# Designing an antibody Fv against a cupin domain

The surface this binder covers belongs to a cupin type-2 domain-containing protein from Pseudomonadota. It combines strands and loops, mixing hydrophobic side chains with charged ones.

Target sequence: MPNLLADIPADLPQELFQTLFSGSAGFRVERIVSRGHASPEDFWYDQDEHEWVLLLAGAAELAYADPPRHQQLAPGDAVLIPAHCRHRVAWTTPAQDSVWLAVFFSEK

Starting Fv: VH: QVQLVQSGAEVKKPGASVKVSCETSGYRGDSLGISWVRQAPGHGLEWMGWISFGSGKTNYAQKLQGRVTMTTDTSTSTAYMELRSLRSDDTAVYYCARLQFRRFILDYWGQGTLVTVSS VL: DIQMTQSPSSVSASVGDRVTITCRASQGVYDNLAWFQHKPGKAPKLLIYAASILKSGVPSRFSGSGSGTDFTLTISSLQPEDFATYYCQQNYGNLATFGQGTRLEIK

The predicted pose of the binder on its target:
């Protein structure tokens, strides 16, 4: 069984997205690794898919556009981000790796 | 429905410039980008670069650096690609494609614009 | 520079056949690989992203597999509308490189 906190590349110039598994019903599960990375200012993700995300390690802050708000995450925190909910990664700690488990799914 | 509609075919002489437009509709574009890809006759697809609608940030293919400029007009939801100092080997069909910055996915494409460069 | 090499360059097949197309990257790209279908006079069409994830609306007869350097597109039962040129594309980081294409023709 893979340990999601292991085997993180020493060089991480951008967030690392890795598919862990997927299903024919239109879902996928990813590991995401951040190391002080943040979305550029004025970048908003606007996805066709719903995203359920769990922070496994590190520390992070999400920002939302509609309505504007921020949400701080610690290990164990989970968030459901609906499709087309504009969001961005405002901050991740540079002090350690932040490891996320994300489930992407759609109703169609 | 997501739609990208490009400007019409152009015929240009060597040394001239061309500016191709890509009008987007059916989605909110301010969090996405546009990538430009071309295909010369008898050749495969060649990536040219991308532009972000939100930030205006660009990234160009190295071989085109200095000859290409990509811009956006958010009020008309339109992206532009200008290629300068045209040569005969710039003859190609030029495509725009919607860029999802998460994983840099090109999920919807315009119909293509033929640019012919001949003396 | 990550180079993408497709095999075969062309394949002739009949309706109902199972067809496999491969793509090799010159260095590892994790699962950052997409497959496109391109018919003459039409825009390219995204089929698969993240190596194995079908884009919404793409028929389930298309499937993708692989990670790292070696990737495969499979069409399990070829239909008349599937005759086209297929391209793989790596999109690791903010760069893009296409394979040279595989032309799928009616036998």

Nothing here is measured in a laboratory: structures and outcomes alike are computed. Binder residues are marked VH or VL and numbered sequentially along each chain; unmarked residues are the target's. Each candidate is compared with the template, the best design so far.

## Candidate 1

Problem: What follows from swapping VH serine 31 to glycine and VH arginine 103 to lysine?

Solution: The candidate underperforms in silico and cannot be placed reliably on the target. In the template, VH Ser31 hydrogen-bonds to the Trp44 backbone, while VH Arg103 rests on Phe17 and salt-bridges Glu30. Glycine has no hydroxyl and lysine lacks arginine's flat guanidinium, so either loss could matter.

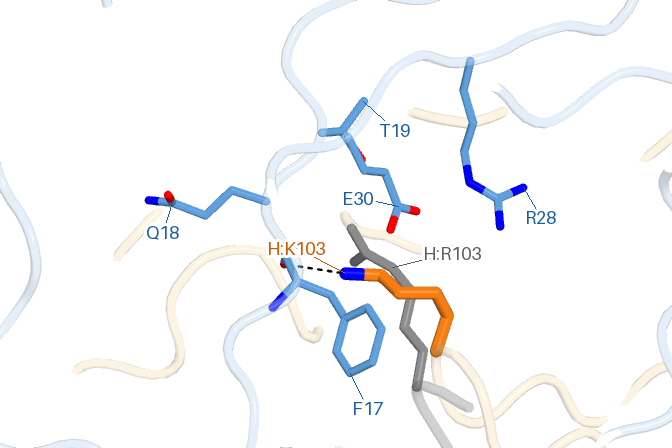
VH arginine 103 (gray) to lysine (orange), with target residues in blue, including Phe17 and Glu30. Each close-up shows one of several predicted models, with close polar atoms joined by dashes; some don't hold up in repeat predictions, and the text doesn't count them.

## Candidate 2

Problem: How do VH serine 52 to asparagine and VL asparagine 94 to tyrosine fare?

Solution: The pair is predicted to bind better and becomes the template. VH Ser52 lay against Phe43, whereas asparagine only grazes Asp42 and Phe43. VL Tyr94 brushes Gln14, as its predecessor did, and also Tyr45. Such faint contacts leave the gain unexplained.

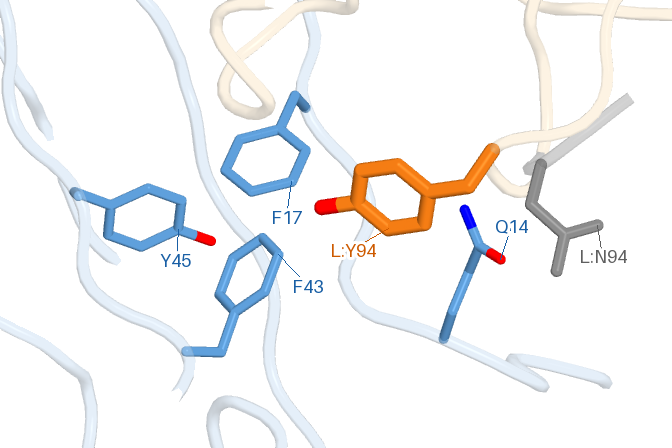
VL asparagine 94 to tyrosine, with Gln14 and Tyr45.

## Candidate 3

Problem: What about VH glycine 33 to phenylalanine with VL aspartate 31 to glutamate?

Solution: A stronger binder is expected, and both swaps carry forward. VH Phe33 meets Pro40 and Phe43, where glycine had no steady contact. The longer VL Glu31 keeps the hydrogen bonds to Thr19 and adds packing against Gln18 and Thr19. The binder shifts, and VH Arg102 pairs with Glu15. Covering hydrophobic surface plausibly helps, though neither swap is isolated.

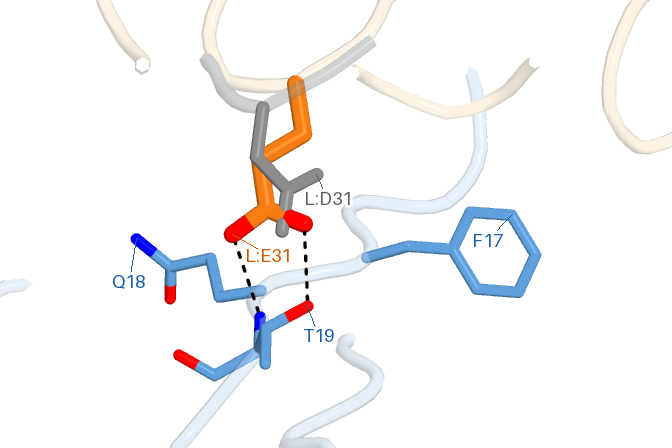
VL aspartate 31 to glutamate, with Gln18 and Thr19.

## Candidate 4

Problem: Where do VH phenylalanine 101 to tyrosine and VL asparagine 91 to glycine lead?

Solution: This candidate outperforms the template in silico and replaces it. VH Tyr101 extends its ring contact from Pro40 to Phe43, while VL position 91 still only skims Gln14. As the binder repositions, VH Tyr27 engages Asp46 and Asp48, and VH Arg102 releases Glu15. Broader aromatic packing may contribute.

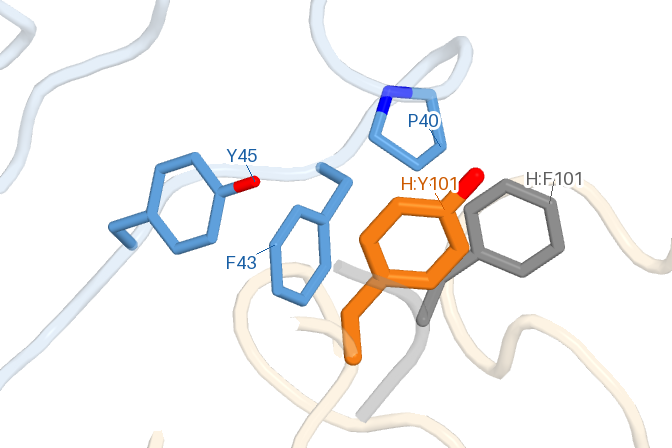
VH phenylalanine 101 to tyrosine, with Pro40 and Phe43.

## Candidate 5

Problem: What happens with VH leucine 32 to tyrosine and VH arginine 103 to tyrosine?

Solution: Predicted binding is far worse. VH position 32 loses its faint touch on Phe43. VH Tyr103 hydrogen-bonds to Glu30 but gives up the salt bridge and the packing on Phe17. A neutral hydroxyl is probably a poor substitute for a positive charge here.

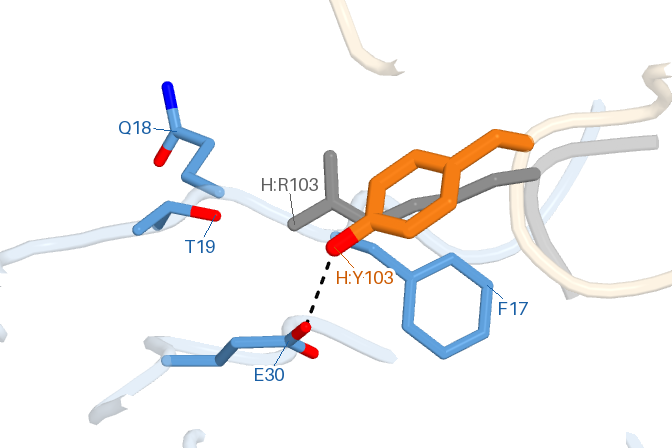
VH arginine 103 to tyrosine, with Phe17 and Glu30.

## Candidate 6

Problem: What is the effect of VH serine 55 to phenylalanine and VL tyrosine 94 to phenylalanine?

Solution: The candidate is expected to be a weaker binder. VH Phe55 retains serine's contact with Glu41 but loses Asp42. VL Phe94 stays on Gln14, yet lacks the hydroxyl that in this template bonds to the Pro13 backbone. Both swaps remove hydroxyls beside polar partners, a possible cost.

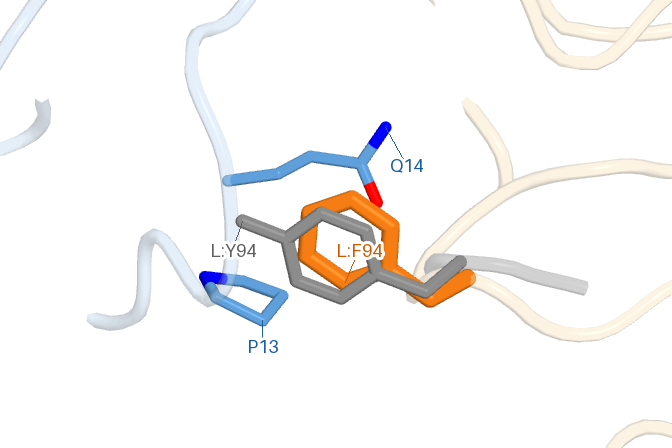
VL tyrosine 94 to phenylalanine, with Pro13 and Gln14.

## Candidate 7

Problem: How does VH tyrosine 101 to phenylalanine combine with VH arginine 103 to tyrosine?

Solution: It underperforms by a wide margin in silico, with no dependable binding geometry. The swaps alter the residue covering Pro40 and Phe43 and remove the charge facing Glu30. Earlier templates tolerated VH Phe101, so suspicion falls mainly on VH Tyr103.

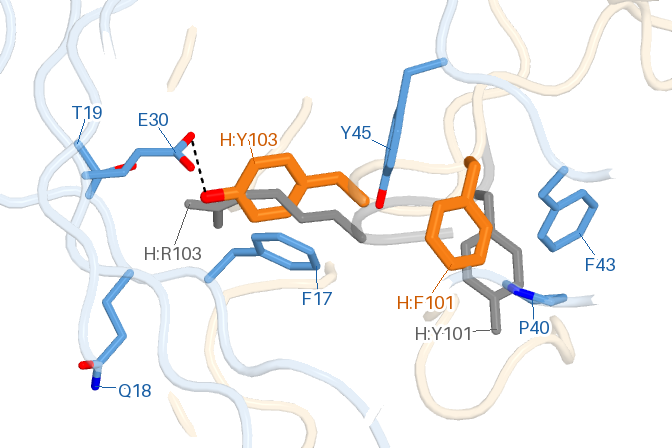
VH tyrosine 101 to phenylalanine and arginine 103 to tyrosine, with Phe17, Glu30, Pro40 and Phe43.

## Candidate 8

Problem: What comes of VL tyrosine 30 to asparagine, asparagine 32 to phenylalanine and isoleucine 53 to leucine?

Solution: The trio is predicted to bind better and forms the new template. VL Asn30 keeps Leu16 but lets go of Pro9. VL Phe32 lies against Gln14 and Phe17, where asparagine had no lasting contact, and VL Leu53 turns a glancing touch on Arg28 into packing. VH Arg102 regains Glu15. The added nonpolar contact may explain the gain, but credit is shared.

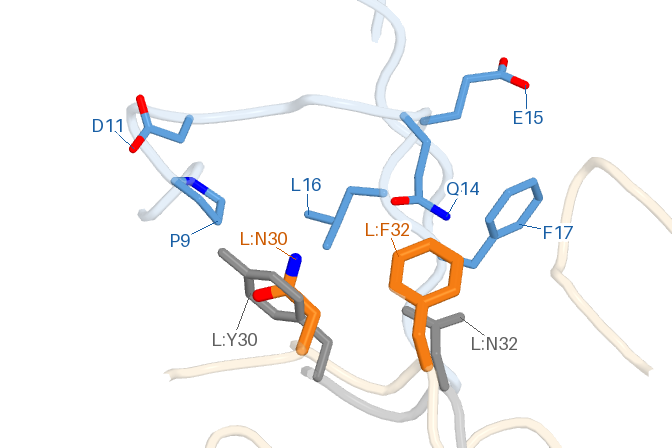
VL tyrosine 30 to asparagine and asparagine 32 to phenylalanine, with Pro9, Gln14, Leu16 and Phe17.

## Candidate 9

Problem: How do VH glycine 54 to threonine, VH arginine 103 to tyrosine and VL serine 52 to threonine perform?

Solution: They underperform in silico. Neither threonine holds a steady contact, though VL Ser52 grazed Thr19. VH Tyr103 keeps Phe17, loses Phe104 and trades the Glu30 salt bridge for a hydrogen bond. The binder moves, and VH Asp30 loses its backbone bond to Trp44.

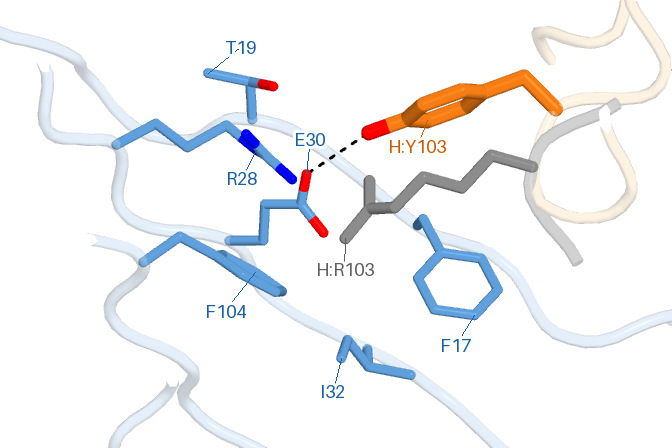
VH arginine 103 to tyrosine, with Phe17, Glu30 and Phe104.

## Candidate 10

Problem: What results from VH glycine 54 to threonine with VH glutamine 100 to aspartate?

Solution: Weaker binding is predicted. VH Thr54 now just brushes Asp42, and VH position 100 has no stable contact before or after. VH Asp30 again leaves the Trp44 backbone, moving to Phe43, Tyr45 and Asp46. The effect may be indirect, through loop shape.

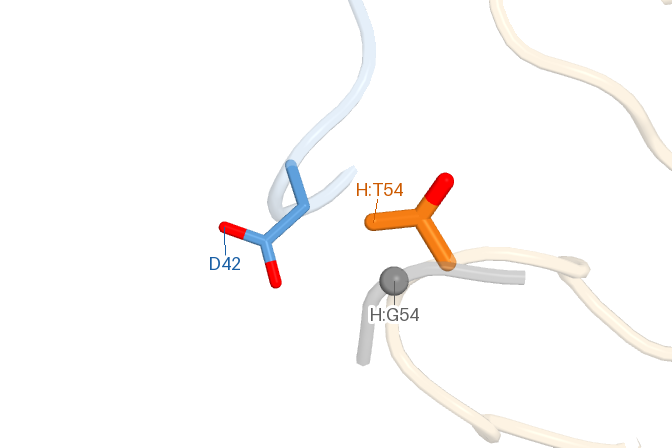
VH glycine 54 to threonine, with Asp42.

## Candidate 11

Problem: What if VH glycine 54 to threonine accompanies only VH arginine 103 to tyrosine?

Solution: This pairing is predicted to bind worse. VH Thr54 skims Asp42, while VH Tyr103 again forfeits Phe104 and the ion pair with Glu30. The VL threonine of candidate 9 is therefore not needed for a decline.

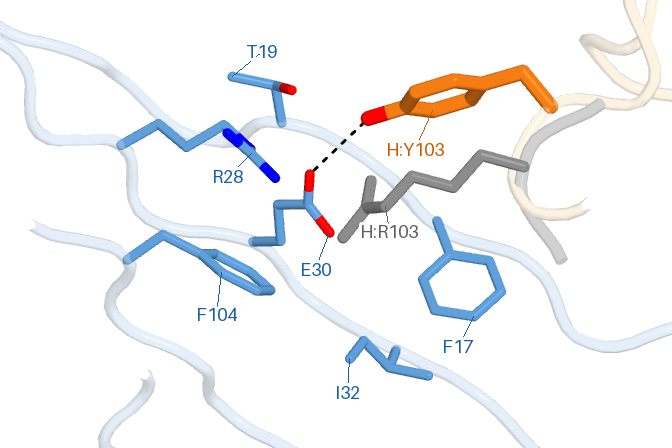
VH arginine 103 to tyrosine, with Phe17, Glu30 and Phe104.

## Candidate 12

Problem: And VH arginine 103 to tyrosine with only VL serine 52 to threonine?

Solution: Again a weaker binder is expected. VH Tyr103 packs against Phe17 and Glu30 and hydrogen-bonds to Arg28 and Glu30, while VL Thr52 loses touch with Thr19. Removing the positive charge near Arg28 apparently does not repay losing the salt bridge and Phe104.

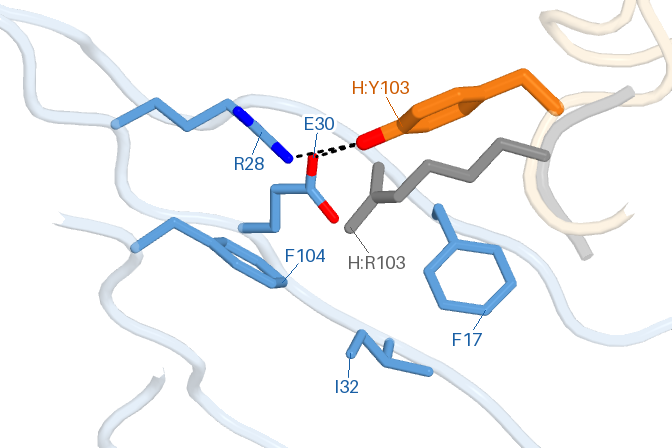
VH arginine 103 to tyrosine, with Phe17, Arg28 and Glu30.

## Candidate 13

Problem: How does VH arginine 103 to tyrosine fare beside VL phenylalanine 32 to leucine?

Solution: The candidate underperforms in silico. VL Leu32 keeps Gln14 but no longer reaches Phe17, suggesting that a ring spans this patch better. VH Tyr103 also loses the salt bridge and Phe104, and the binder shifts, so the causes cannot be separated.

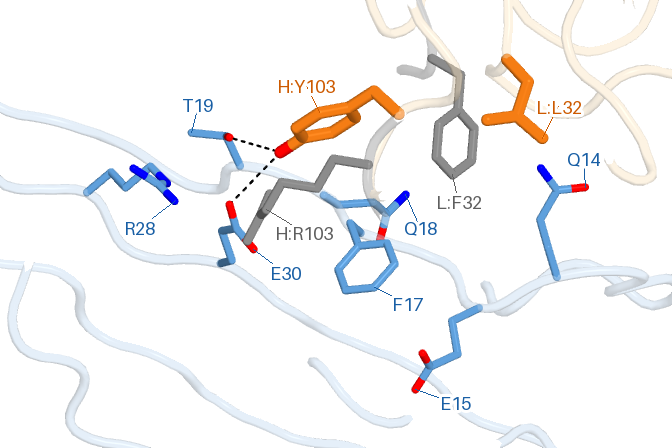
VH arginine 103 to tyrosine and VL phenylalanine 32 to leucine, with Gln14, Phe17 and Glu30.

## Candidate 14

Problem: What do VH leucine 32 to tryptophan and VL asparagine 30 to tyrosine do?

Solution: Together they are predicted to bind worse. VH Trp32, like leucine, hardly meets Phe43, while VL Tyr30 adds Pro9 to its Leu16 contact. Elsewhere, VH Arg102 loses Glu15, VL Leu53 loses Arg28 and VL Gly91 loses Gln14. The extra bulk may unsettle these interactions.

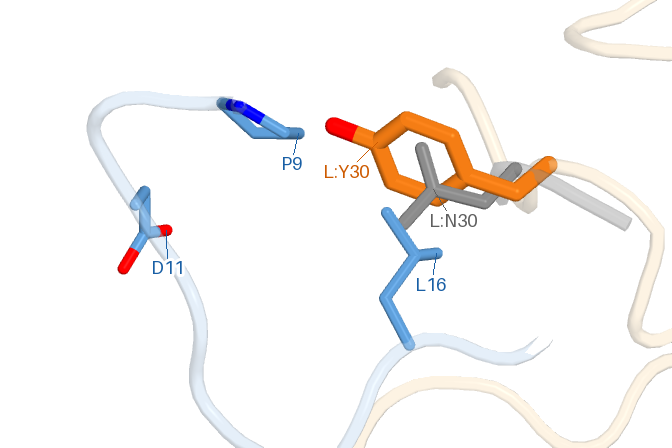
VL asparagine 30 to tyrosine, with Pro9 and Leu16.

## Candidate 15

Problem: What is the outcome of VL asparagine 30 to leucine and VL glutamate 31 to aspartate?

Solution: Expected binding is weaker. VL Leu30 touches Leu16 just as asparagine does. The shorter VL Asp31 keeps the bond to the Thr19 backbone but loses Gln18, and VH Arg102 parts from Glu15. Together with candidate 3, this suggests that glutamate's reach is useful.

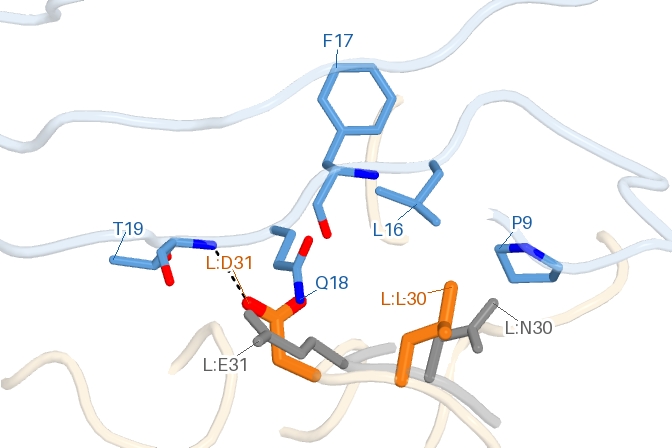
VL asparagine 30 to leucine and glutamate 31 to aspartate, with Leu16, Gln18 and Thr19.

## Candidate 16

Problem: What follows when VL valine 29 to isoleucine joins VH glycine 54 to threonine and VH arginine 103 to tyrosine?

Solution: The combination underperforms the template in silico. VL position 29 remains without steady contact. VH Thr54 now rests on Asp42, but the binder shifts and VH Tyr103 again lacks the salt bridge and Phe104, the likelier problem.

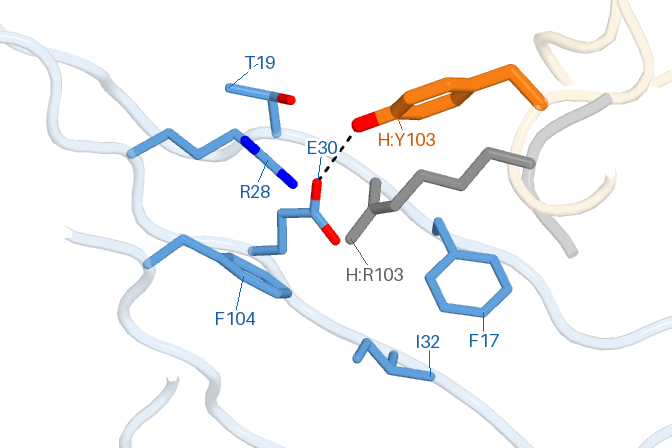
VH arginine 103 to tyrosine, with Phe17, Glu30 and Phe104.

## Candidate 17

Problem: How do VL tyrosine 49 to tryptophan and VL leucine 53 to tyrosine compare?

Solution: Predicted binding is about level, so the template stays. VL Trp49 replaces a hydrogen bond to Arg28 with packing. VL Tyr53 keeps Arg28 and adds packing and a hydrogen bond at Thr19. Gains and losses may cancel.

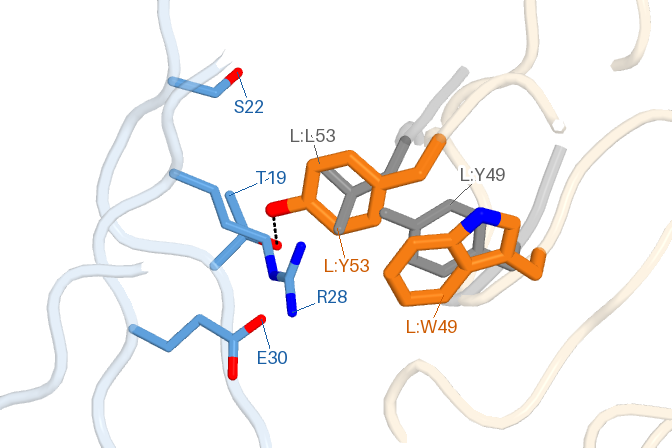
VL tyrosine 49 to tryptophan and leucine 53 to tyrosine, with Thr19 and Arg28.

## Candidate 18

Problem: What happens with VH serine 31 to aspartate and VL phenylalanine 32 to tyrosine?

Solution: The candidate is expected to be a weaker binder. VH Asp31 loses serine's bond to the Trp44 backbone and sits near the like-charged Asp46. VL Tyr32 keeps its packing and adds hydrogen bonds to the Glu15 and Phe17 backbones, but VH Arg102 loses Glu15, and VL Tyr49 and VL Leu53 lose Arg28. Repulsion is one plausible cause.

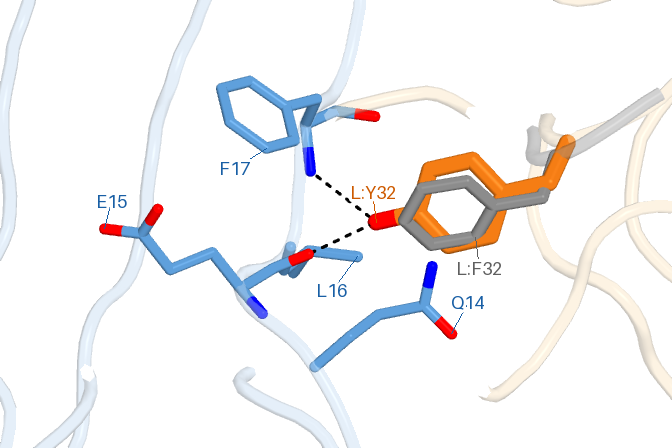
VL phenylalanine 32 to tyrosine, with Gln14, Glu15 and Phe17.

## What this target wants

Candidate 8 is the best overall, with a confidently modelled interface, and is predicted to bind far better than the start. It gains Phe33, Asn52 and Tyr101 in VH, and Asn30, Glu31, Phe32, Leu53, Gly91 and Tyr94 in VL.

Final Fv: VH: QVQLVQSGAEVKKPGASVKVSCETSGYRGDSLFISWVRQAPGHGLEWMGWINFGSGKTNYAQKLQGRVTMTTDTSTSTAYMELRSLRSDDTAVYYCARLQYRRFILDYWGQGTLVTVSS VL: DIQMTQSPSSVSASVGDRVTITCRASQGVNEFLAWFQHKPGKAPKLLIYAASLLKSGVPSRFSGSGSGTDFTLTISSLQPEDFATYYCQQGYGYLATFGQGTRLEIK

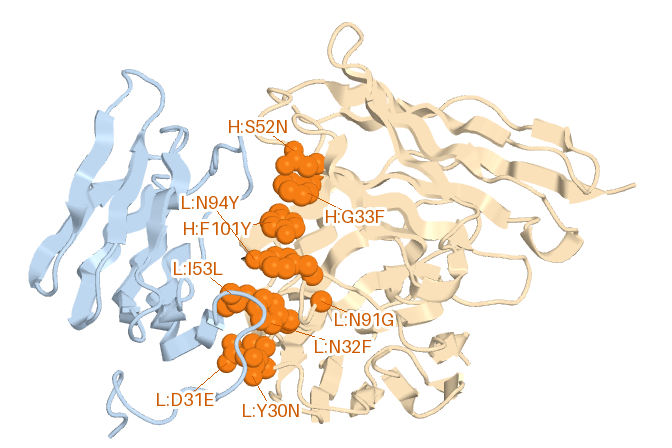
The final complex, with target in pale blue, binder in pale orange and side chains that differ from the start as orange spheres.

Since swaps always come in groups, single-position preferences are inferences. The predictions favor arginine at VH 103, pairing with Glu30 while covering Phe17 and Phe104, and they retain VH Arg102 against Glu15, Phe17 and Tyr45. They favor rings at VH 33 and 101 over the Pro40 and Phe43 patch, at VL 32 against Gln14 and Phe17, and at VL 94, preferably tyrosine, beside Gln14.

Polar anchors complete the modelled interface: VH Asp30 and VH Ser31 bond to the Trp44 backbone, VH Asp30 pairs with Arg86, and VL Glu31 reaches Gln18 and Thr19. VL 49 and 53, facing Arg28, appear to tolerate larger rings.

The predictions argue against replacing VH Arg103 or VH Ser31, placing threonine at VH 54 or large rings at VH 32 and 55, and shortening VL Glu31.